The surface covered by the nanobody consisted of one face of a helix, mixing charged and nonpolar side chains, and the loop that followed it. It belonged to the peptide methionine sulfoxide reductase MsrA of Erwinia tasmaniensis.

Target sequence: MATEYAIIAGGCFWCTEAVFKQIHGVVSVESGYIGGHTENPTYKQVCGGDTGHAEAIRIGFDPEKVSFGDLLDISFATHDPTQLNRQGNDIGTQYRSAIFPVSEEQLEEAKMAIARAQSEHNDAIVTTIEAHSTWYPAEDYHQDYWAGEGQGNRYCLAVIPPKLQKLHKRFAAYTAPE

Starting nanobody: QVQLQESGGGLVQPGGSLRLSCAASGGTSTFFITSWVRQAPGEGREWVSSIFWDDGDTFYADSVKGRFTIARDNVKNTLYLLMDSLKSDDTAVYYCAKLEISDYYGNSLHWGQGTQVTVSS

The two are predicted to dock like this:
């Protein structure tokens, strides 16, 4: 019926994009920037670490097939939400774990998802819930990166396949047939 | 610095009720999330319920909705779990947990020692 949108961050958006492109009921995944001060940021500016923007994805999904809460559970399982302003070797506020609710309903689901996810981590979750602000799509080059140029990228080859393996093992019911 | 002490567990018949308590001391944050989490033998941890201290929002796992009530006493700094209509599936060790959120000190997570709840006829 109607497409709902979710905006989440959990490290490098190439990695996050690759995970969510495999979810049944997800109809689009766009990489971009949100939550900072700089208008119309470029990738280079965001990588400088002083724009306040997170690398994030905007997910278009069919709520009849997958819920926002399910997407958040998948996100928490496929990145480390206990690393303040970093994700693995990607260090900086642009790599922060964050959720950007687009409605009051999503805000309540985000609060519940954080509470639920904490039970699975021995360290404190540091994920922020941030007010929805202007979404800035990343440059076309970054879109669909894992499906294309990312297959030749040494960093992506080291980081993305383990996340996809965890997705397929733990969330098999949510993954689309190939 | 944060110390959590659960109490109120015990043996109860199916359909019975219990009230768990979690007394908290210490802490430096005014924004925190307190939760009940349970673990049955040989199982992973299962989130049960949480309350956000700043706005009082409460959340429940589907398995306990309508039967359990989370509550707080701000004067005594105590978290409660009121459990009604208990089932054998509710048998577990129940832990309270406190996630403190502080921009200055960073987030910190604290666990109690747990209290056993056994539901058996």
């Amino acid at each position: 019926m109607a497409t709902e949108y979710a905006i989440i961050a959990g490290g490098c958006f190439w990695c996050t994009e690759a995970v969510f492109k495999q979810i049944h009921g997800v109809v689009s995944v766009e990489s971009g920037y949100i939550g900072g001060h700089t208008e119309n940021p470029t990738y280079k500016q965001v990588c400088g670490g002083d724009t306040g923007h997170a690398e994030a994805i905007r997910i278009g999904f069919d709520p009849e097939k997958v819920s926002f809460g399910d997407l958040l559970d998948i996100s928490f399982a496929t990145h480390d939400p206990t690393q303040l302003n970093r994700q693995g070797n990607d260090i900086g506020t642009q790599y922060r774990s964050a959720i950007f609710p687009v409605s009051e309903e999503q805000l309540e689901e985000a609060k519940m998802a954080i509470a639920r996810a904490q039970s699975e981590h021995n360290d404190a979750i540091v994920t922020t819930i941030e007010a929805h602000s202007t979404w800035y799509p990343a440059e076309d080059y970054h879109q669909d990166y894992w499906a294309g140029e990312g297959q030749g990228n040494r960093y992506c080859l080291a980081v993305i396949p383990p996340k996809l393996q965890k997705l397929h093992k733990r969330f098999a019911a949510y993954t689309a047939p190939e | 610095q944060v110390q959590l002490q659960e109490s109120g567990g015990g043996l109860v018949q199916p359909g019975g009720s219990l009230r768990l308590s979690c007394a908290a001391s210490g802490g430096t944050s005014t924004f925190f999330i307190t939760s009940w989490v349970r673990q049955a033998p040989g199982e992973g941890r299962e989130w049960v319920s949480s309350i956000f201290w700043d706005d009082g929002d409460t959340f429940y796992a589907d398995s306990v909705k309508g039967r359990f009530t989370i509550a707080r006493d701000n004067v005594k700094n105590t978290l409660y779990l009121l459990m009604d209509s208990l089932k054998s599936d509710d048998t577990a060790v129940y832990y309270c947990a406190k996630l403190e959120i502080s921009d200055y000190y960073g987030n910190s997570l604290h666990w109690g020692q747990g209290t056993q709840v056994t539901v058996s006829s």

Residues were numbered sequentially along each chain, without an antibody scheme. All structures and binding effects were computed, not measured, and may be mistaken.

## Step 1: Arginine at 59

For p.Phe59Arg, the model predicted greatly impaired binding. In CDR2, Phe59 had rested against target Glu108, Lys111 and Met112, whereas the variant could not be placed reliably. A flexible, charged side chain probably made a poor substitute for a flat ring beside methionine and lysine.

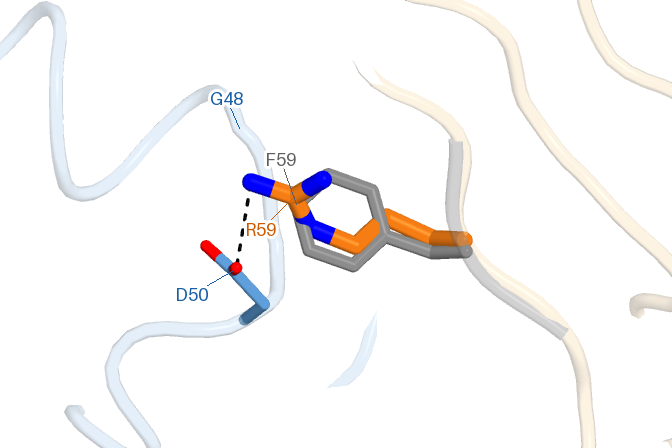
The p.Phe59Arg site, with the old binder overlaid on the new pose: old side chain gray, new orange, and target Gly48 and Asp50 blue. Throughout, dashed lines are the polar contacts of just the one model drawn; the text counts only contacts that most of the models share.

## Step 2: Tryptophan at 59

For the binder carrying p.Phe59Trp, predicted association was disfavored relative to the running best, still the starting design. Trp59 kept target Lys111 and Met112 but lost Glu108. Despite new packing elsewhere, framework Trp47 also lost target Met112, and framework Arg45 its hydrogen bond to the backbone of target Ser119. The larger ring seemed to disturb its neighbors.

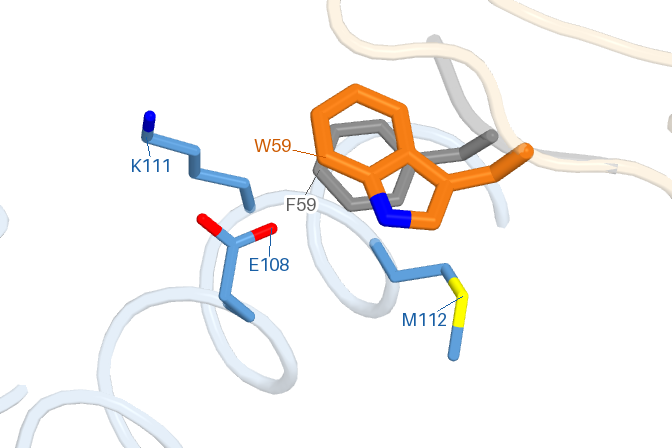
The p.Phe59Trp site with target Glu108, Lys111 and Met112.

## Step 3: Positions 59, 108 and 109

The modelled interaction between the target and the p.Phe59Tyr + p.Ser108Trp + p.Leu109Ser variant suffered severely. In CDR3, Leu109 had lain against target Gln118 and Ala124, while Ser108 only grazed the latter. No dependable arrangement emerged for the variant. Losing the leucine's nonpolar bulk was a plausible cause, but the three mutations could not be separated.

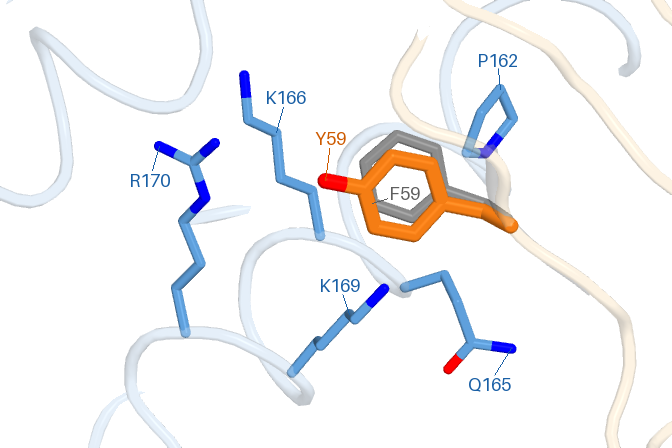
The p.Phe59Tyr site, old binder overlaid on the new pose, with target Pro162, Gln165, Lys166, Lys169 and Arg170.

## Step 4: Positions 52, 105 and 108

With p.Phe52Trp + p.Tyr105Asp + p.Ser108Thr, the binder was predicted to bind more tightly. In CDR2, Trp52 preserved the packing against target Lys111 and added a hydrogen bond to its backbone, which an indole can donate and a phenyl ring cannot. In CDR3, Asp105 brushed target Leu84 where tyrosine had made no lasting contact, and Thr108, like serine, grazed target Ala124. The hydrogen bond offered a likely explanation, though no mutation was tested alone. All three entered the running best.

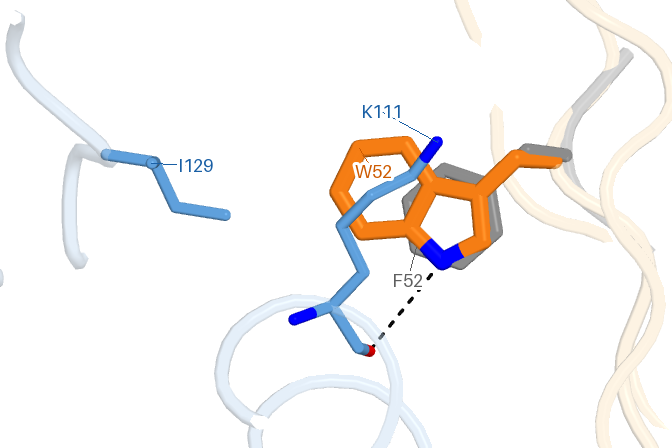
The p.Phe52Trp site with target Lys111 and Ile129.

## Step 5: Positions 30, 32 and 58

For p.Thr30Ser + p.Phe32Tyr + p.Thr58Ile, the model indicated impaired binding. None of these CDR1 and CDR2 positions steadily touched the target before or after. Binder Asp57 stopped packing against target Lys111, suggesting an indirect effect on loop shape.

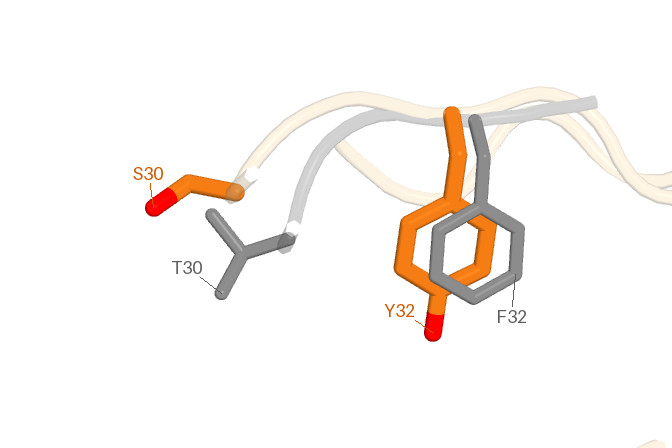
The p.Thr30Ser + p.Phe32Tyr sites, with no target residue close enough to draw.

## Step 6: Methionine at 34

For the binder carrying p.Thr34Met, computed association was less favorable than for the running best. Neither side chain at this CDR1 position engaged the target, so contacts did not explain the result.

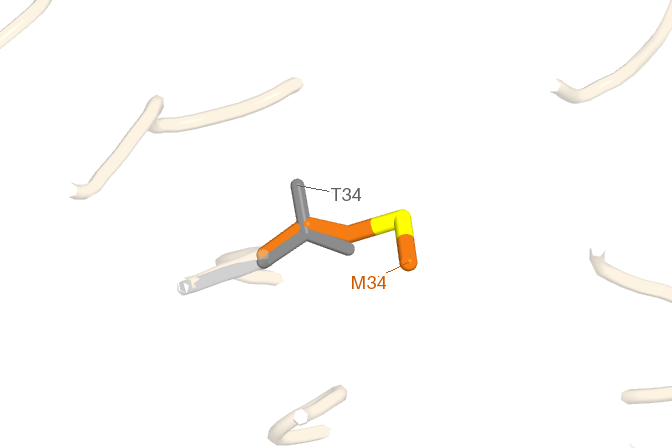
The p.Thr34Met site, with no target residue in range.

## Step 7: Arginine at 103

The predicted interaction of the p.Asp103Arg variant with the target suffered. The mutation reversed a charge in CDR3, but neither residue held a target contact that could account for the loss.

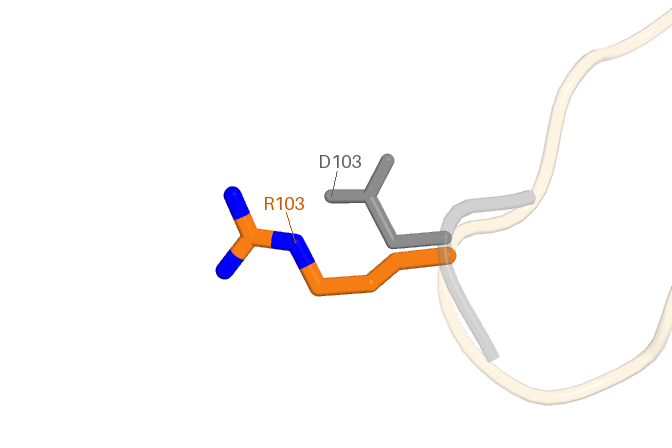
The p.Asp103Arg site, with no target residue nearby.

## Step 8: Methionine at 107

With p.Asn107Met, the binder appeared in the model to bind far less tightly. Asn107 of CDR3 had hydrogen-bonded to the backbone of target Ile125 and leaned on Val126 beside it. The variant had no reliable placement, perhaps because methionine lacked the amide needed to pair with the loop's backbone.

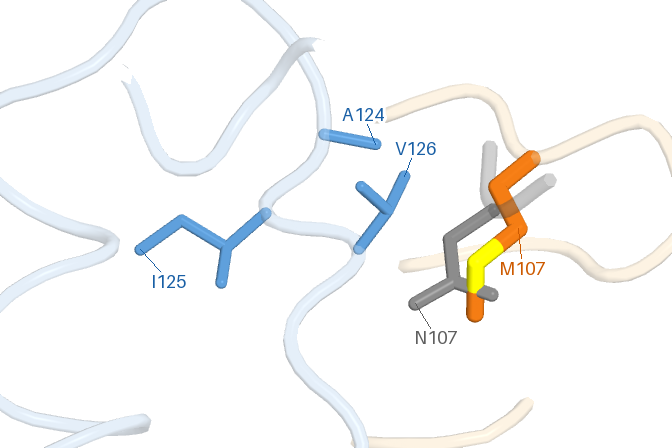
The p.Asn107Met site with target Ala124, Ile125 and Val126.

## Step 9: Tyrosine at 109

For p.Leu109Tyr, the prediction was sharply impaired binding. Leucine had fitted against target Gln118 and Ala124, whereas the variant's position on the target was uncertain. The bulkier ring may have been hard to accommodate in this particular version of the binder.

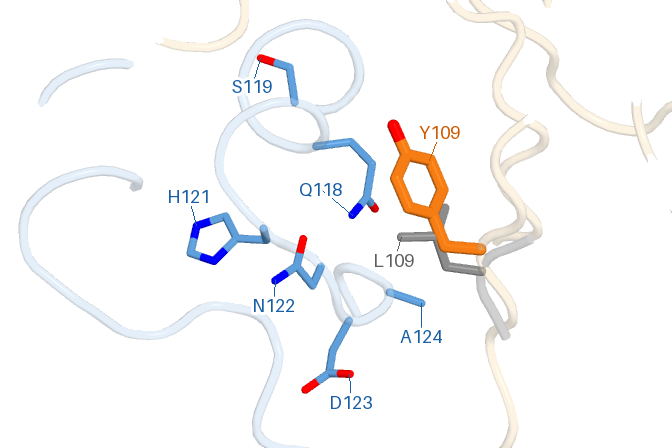
The p.Leu109Tyr site with target Gln118, Ser119 and His121 through Ala124.

## Step 10: Tyrosine at 57

For the binder carrying p.Asp57Tyr, predicted association was strongly disfavored relative to the running best. Asp57 of CDR2 had packed against target Lys111 and formed a salt bridge with it, despite the like charge of target Glu108 nearby. Tyrosine yielded no trustworthy complex, suggesting that a small, acidic partner for the lysine was worth that repulsion.

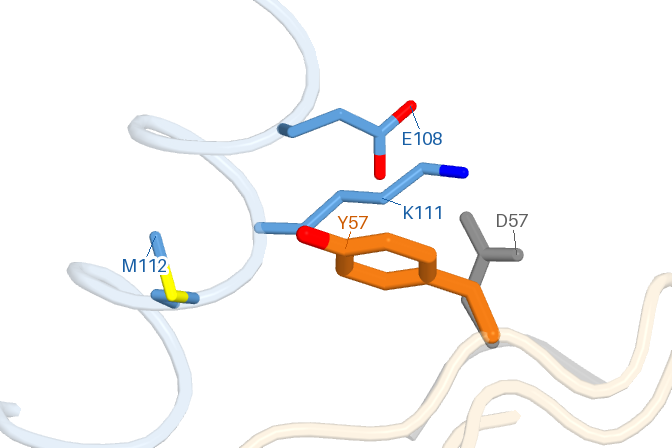
The p.Asp57Tyr site with target Glu108, Lys111 and Met112.

## Step 11: Lysine at 31

The computed interaction between the target and the p.Phe31Lys variant benefited. Neither residue at this CDR1 position made a persistent target contact. Elsewhere, binder Trp52 reached target Ile114, and binder Asp54 formed a salt bridge with target Lys111, although binder Asp57 lost its packing there. The benefit was presumably indirect, and the variant became the running best.

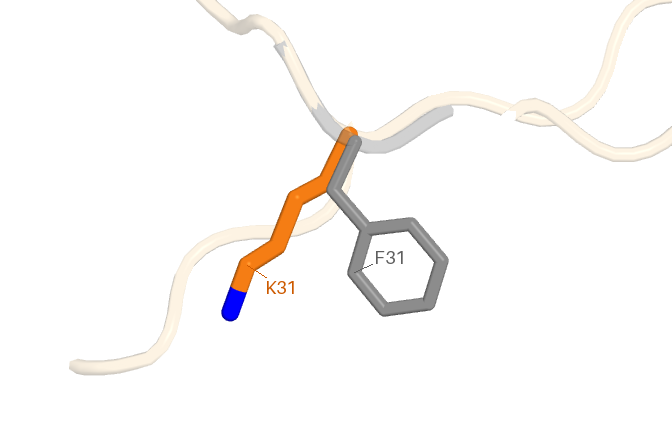
The p.Phe31Lys site, with no target residue close enough to show.

## Step 12: Methionine at 34, with Lys31

With p.Thr34Met, the binder was now expected to bind far more tightly. Met34 still made no steady target contact. Binder Asp57 regained its packing against target Lys111, while the contacts gained in step 11 disappeared, which hardly explained so large an effect. Only Lys31 distinguished this binder from that of step 6, so the two CDR1 positions may have been coupled. Met34 was carried forward.

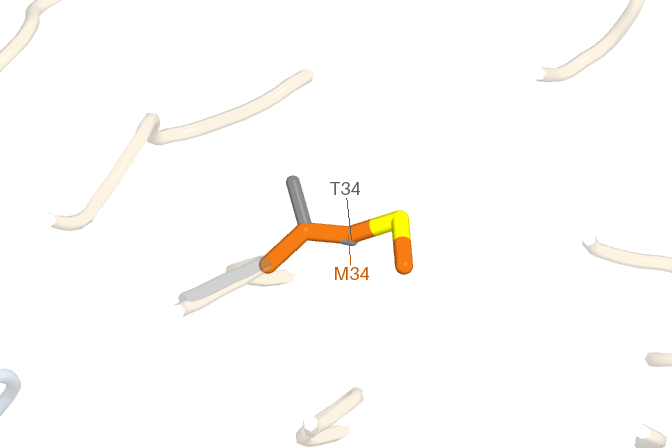
The p.Thr34Met site, with no target residue nearby.

## Step 13: Valine at 106

For p.Gly106Val, the model returned impaired binding. Gly106 of CDR3 had only skimmed target Leu84 and Val126. Valine packed against both, but binder Asn107 lost its own contact with target Val126. The branched residue may have crowded its neighbor or restricted a backbone shape that glycine allowed.

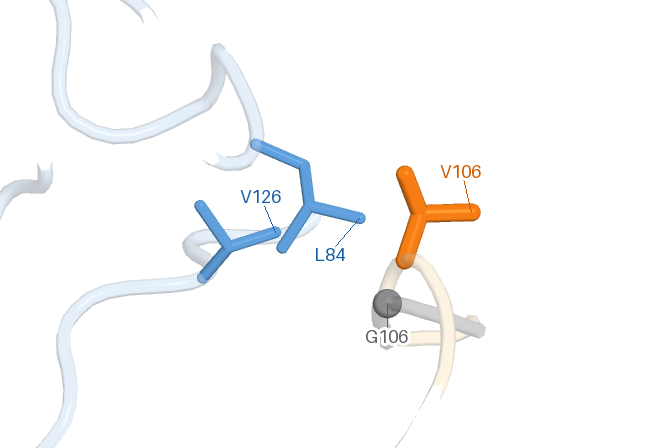
The p.Gly106Val site with target Leu84 and Val126.

## Step 14: Tyrosine at 55

For the binder carrying p.Asp55Tyr, modelled association was slightly less favorable than for the running best. This CDR2 position exchanged a salt bridge with target Lys111 for packing against it. Binder Asp57 lost its packing on that lysine, while binder Trp52 gained target Ile114. The new contacts probably repaid some of the lost attraction.

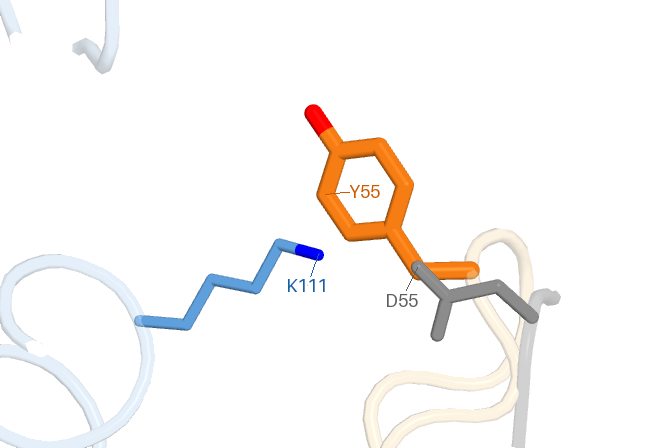
The p.Asp55Tyr site with target Lys111.

## Step 15: Positions 52, 59 and 99

The predicted interaction of the p.Trp52Asp + p.Phe59His + p.Leu99Val variant with the target suffered greatly. Asp52 formed a salt bridge with target Lys111, but gave up tryptophan's backbone hydrogen bond and its packing on target Lys111 and Ile129, and lay against the like-charged target Glu108. His59 retained only target Met112. In CDR3, Val99 lost leucine's contact with target Ala124 and merely brushed Ile114 and Gln118.

The binder shifted, bringing its Ile33 onto the helix, while its Trp47 left target Met112 and Ala115 and its Asp55 lost the salt bridge. The smaller side chains probably failed to preserve the fit, though none could be blamed individually.

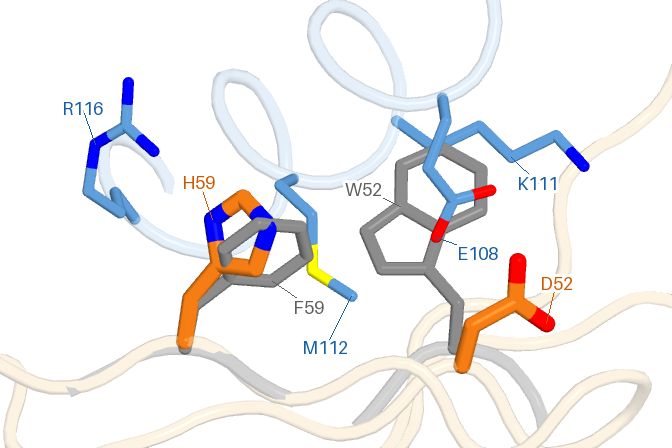
The p.Trp52Asp + p.Phe59His sites, old binder overlaid on the new pose, with target Glu108, Lys111, Met112 and Arg116.

## Step 16: Tyrosine at 109, with Lys31 and Met34

With p.Leu109Tyr, the binder was predicted to bind about as tightly as the running best. Tyrosine lay against target Gln118 and Ala124, just as leucine had. The contrast with step 9 suggested that the intervening CDR1 mutations had made the ring tolerable. It offered no clear gain, and Leu109 stayed.

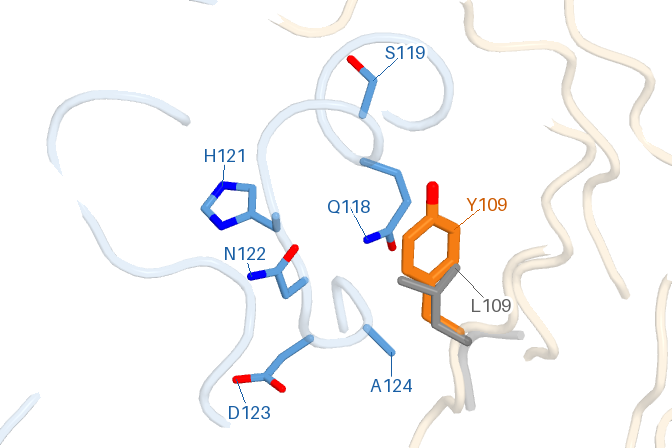
The p.Leu109Tyr site beside target Gln118, Ser119 and His121 through Ala124.

The best design overall came from step 12 and carried p.Phe31Lys + p.Thr34Met + p.Phe52Trp + p.Tyr105Asp + p.Ser108Thr. Its predicted binding was far better than that of the start, and its interface was modelled with confidence.

Final nanobody: QVQLQESGGGLVQPGGSLRLSCAASGGTSTKFIMSWVRQAPGEGREWVSSIWWDDGDTFYADSVKGRFTIARDNVKNTLYLLMDSLKSDDTAVYYCAKLEISDYDGNTLHWGQGTQVTVSS

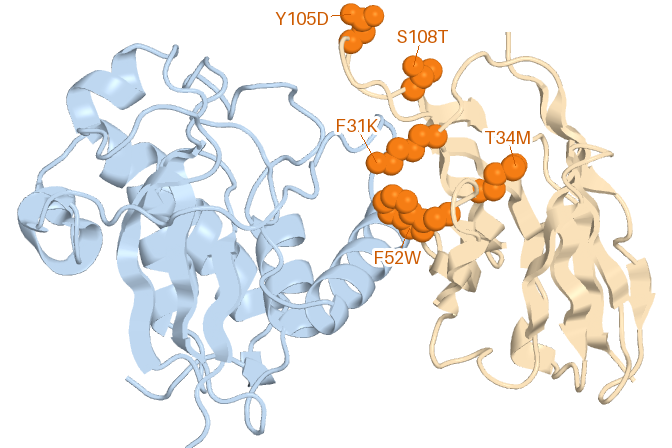
The final complex, with the target pale blue, the binder pale orange and side chains differing from the start as orange spheres.

On the helix, the predictions favored surrounding target Lys111 with aromatic and acidic binder residues: Trp52 for packing and a backbone hydrogen bond, Phe59 for a ring that also covered target Glu108 and Met112, and Asp57 and, less critically, Asp55 for salt bridges. Along the target loop, they favored a hydrogen-bonding Asn107, a small Gly106, and nonpolar packing from Leu99 and Leu109. Framework Val37, Arg45 and Trp47 completed the interface but were never varied.

The predictions argued against arginine or tryptophan at binder position 59, tyrosine in place of the salt-bridging aspartates, methionine at 107, arginine at 103, and shrinking several packing residues together. Away from the interface they favored Lys31 with Met34, although Met34, like Tyr109, fared very differently depending on the rest of the binder.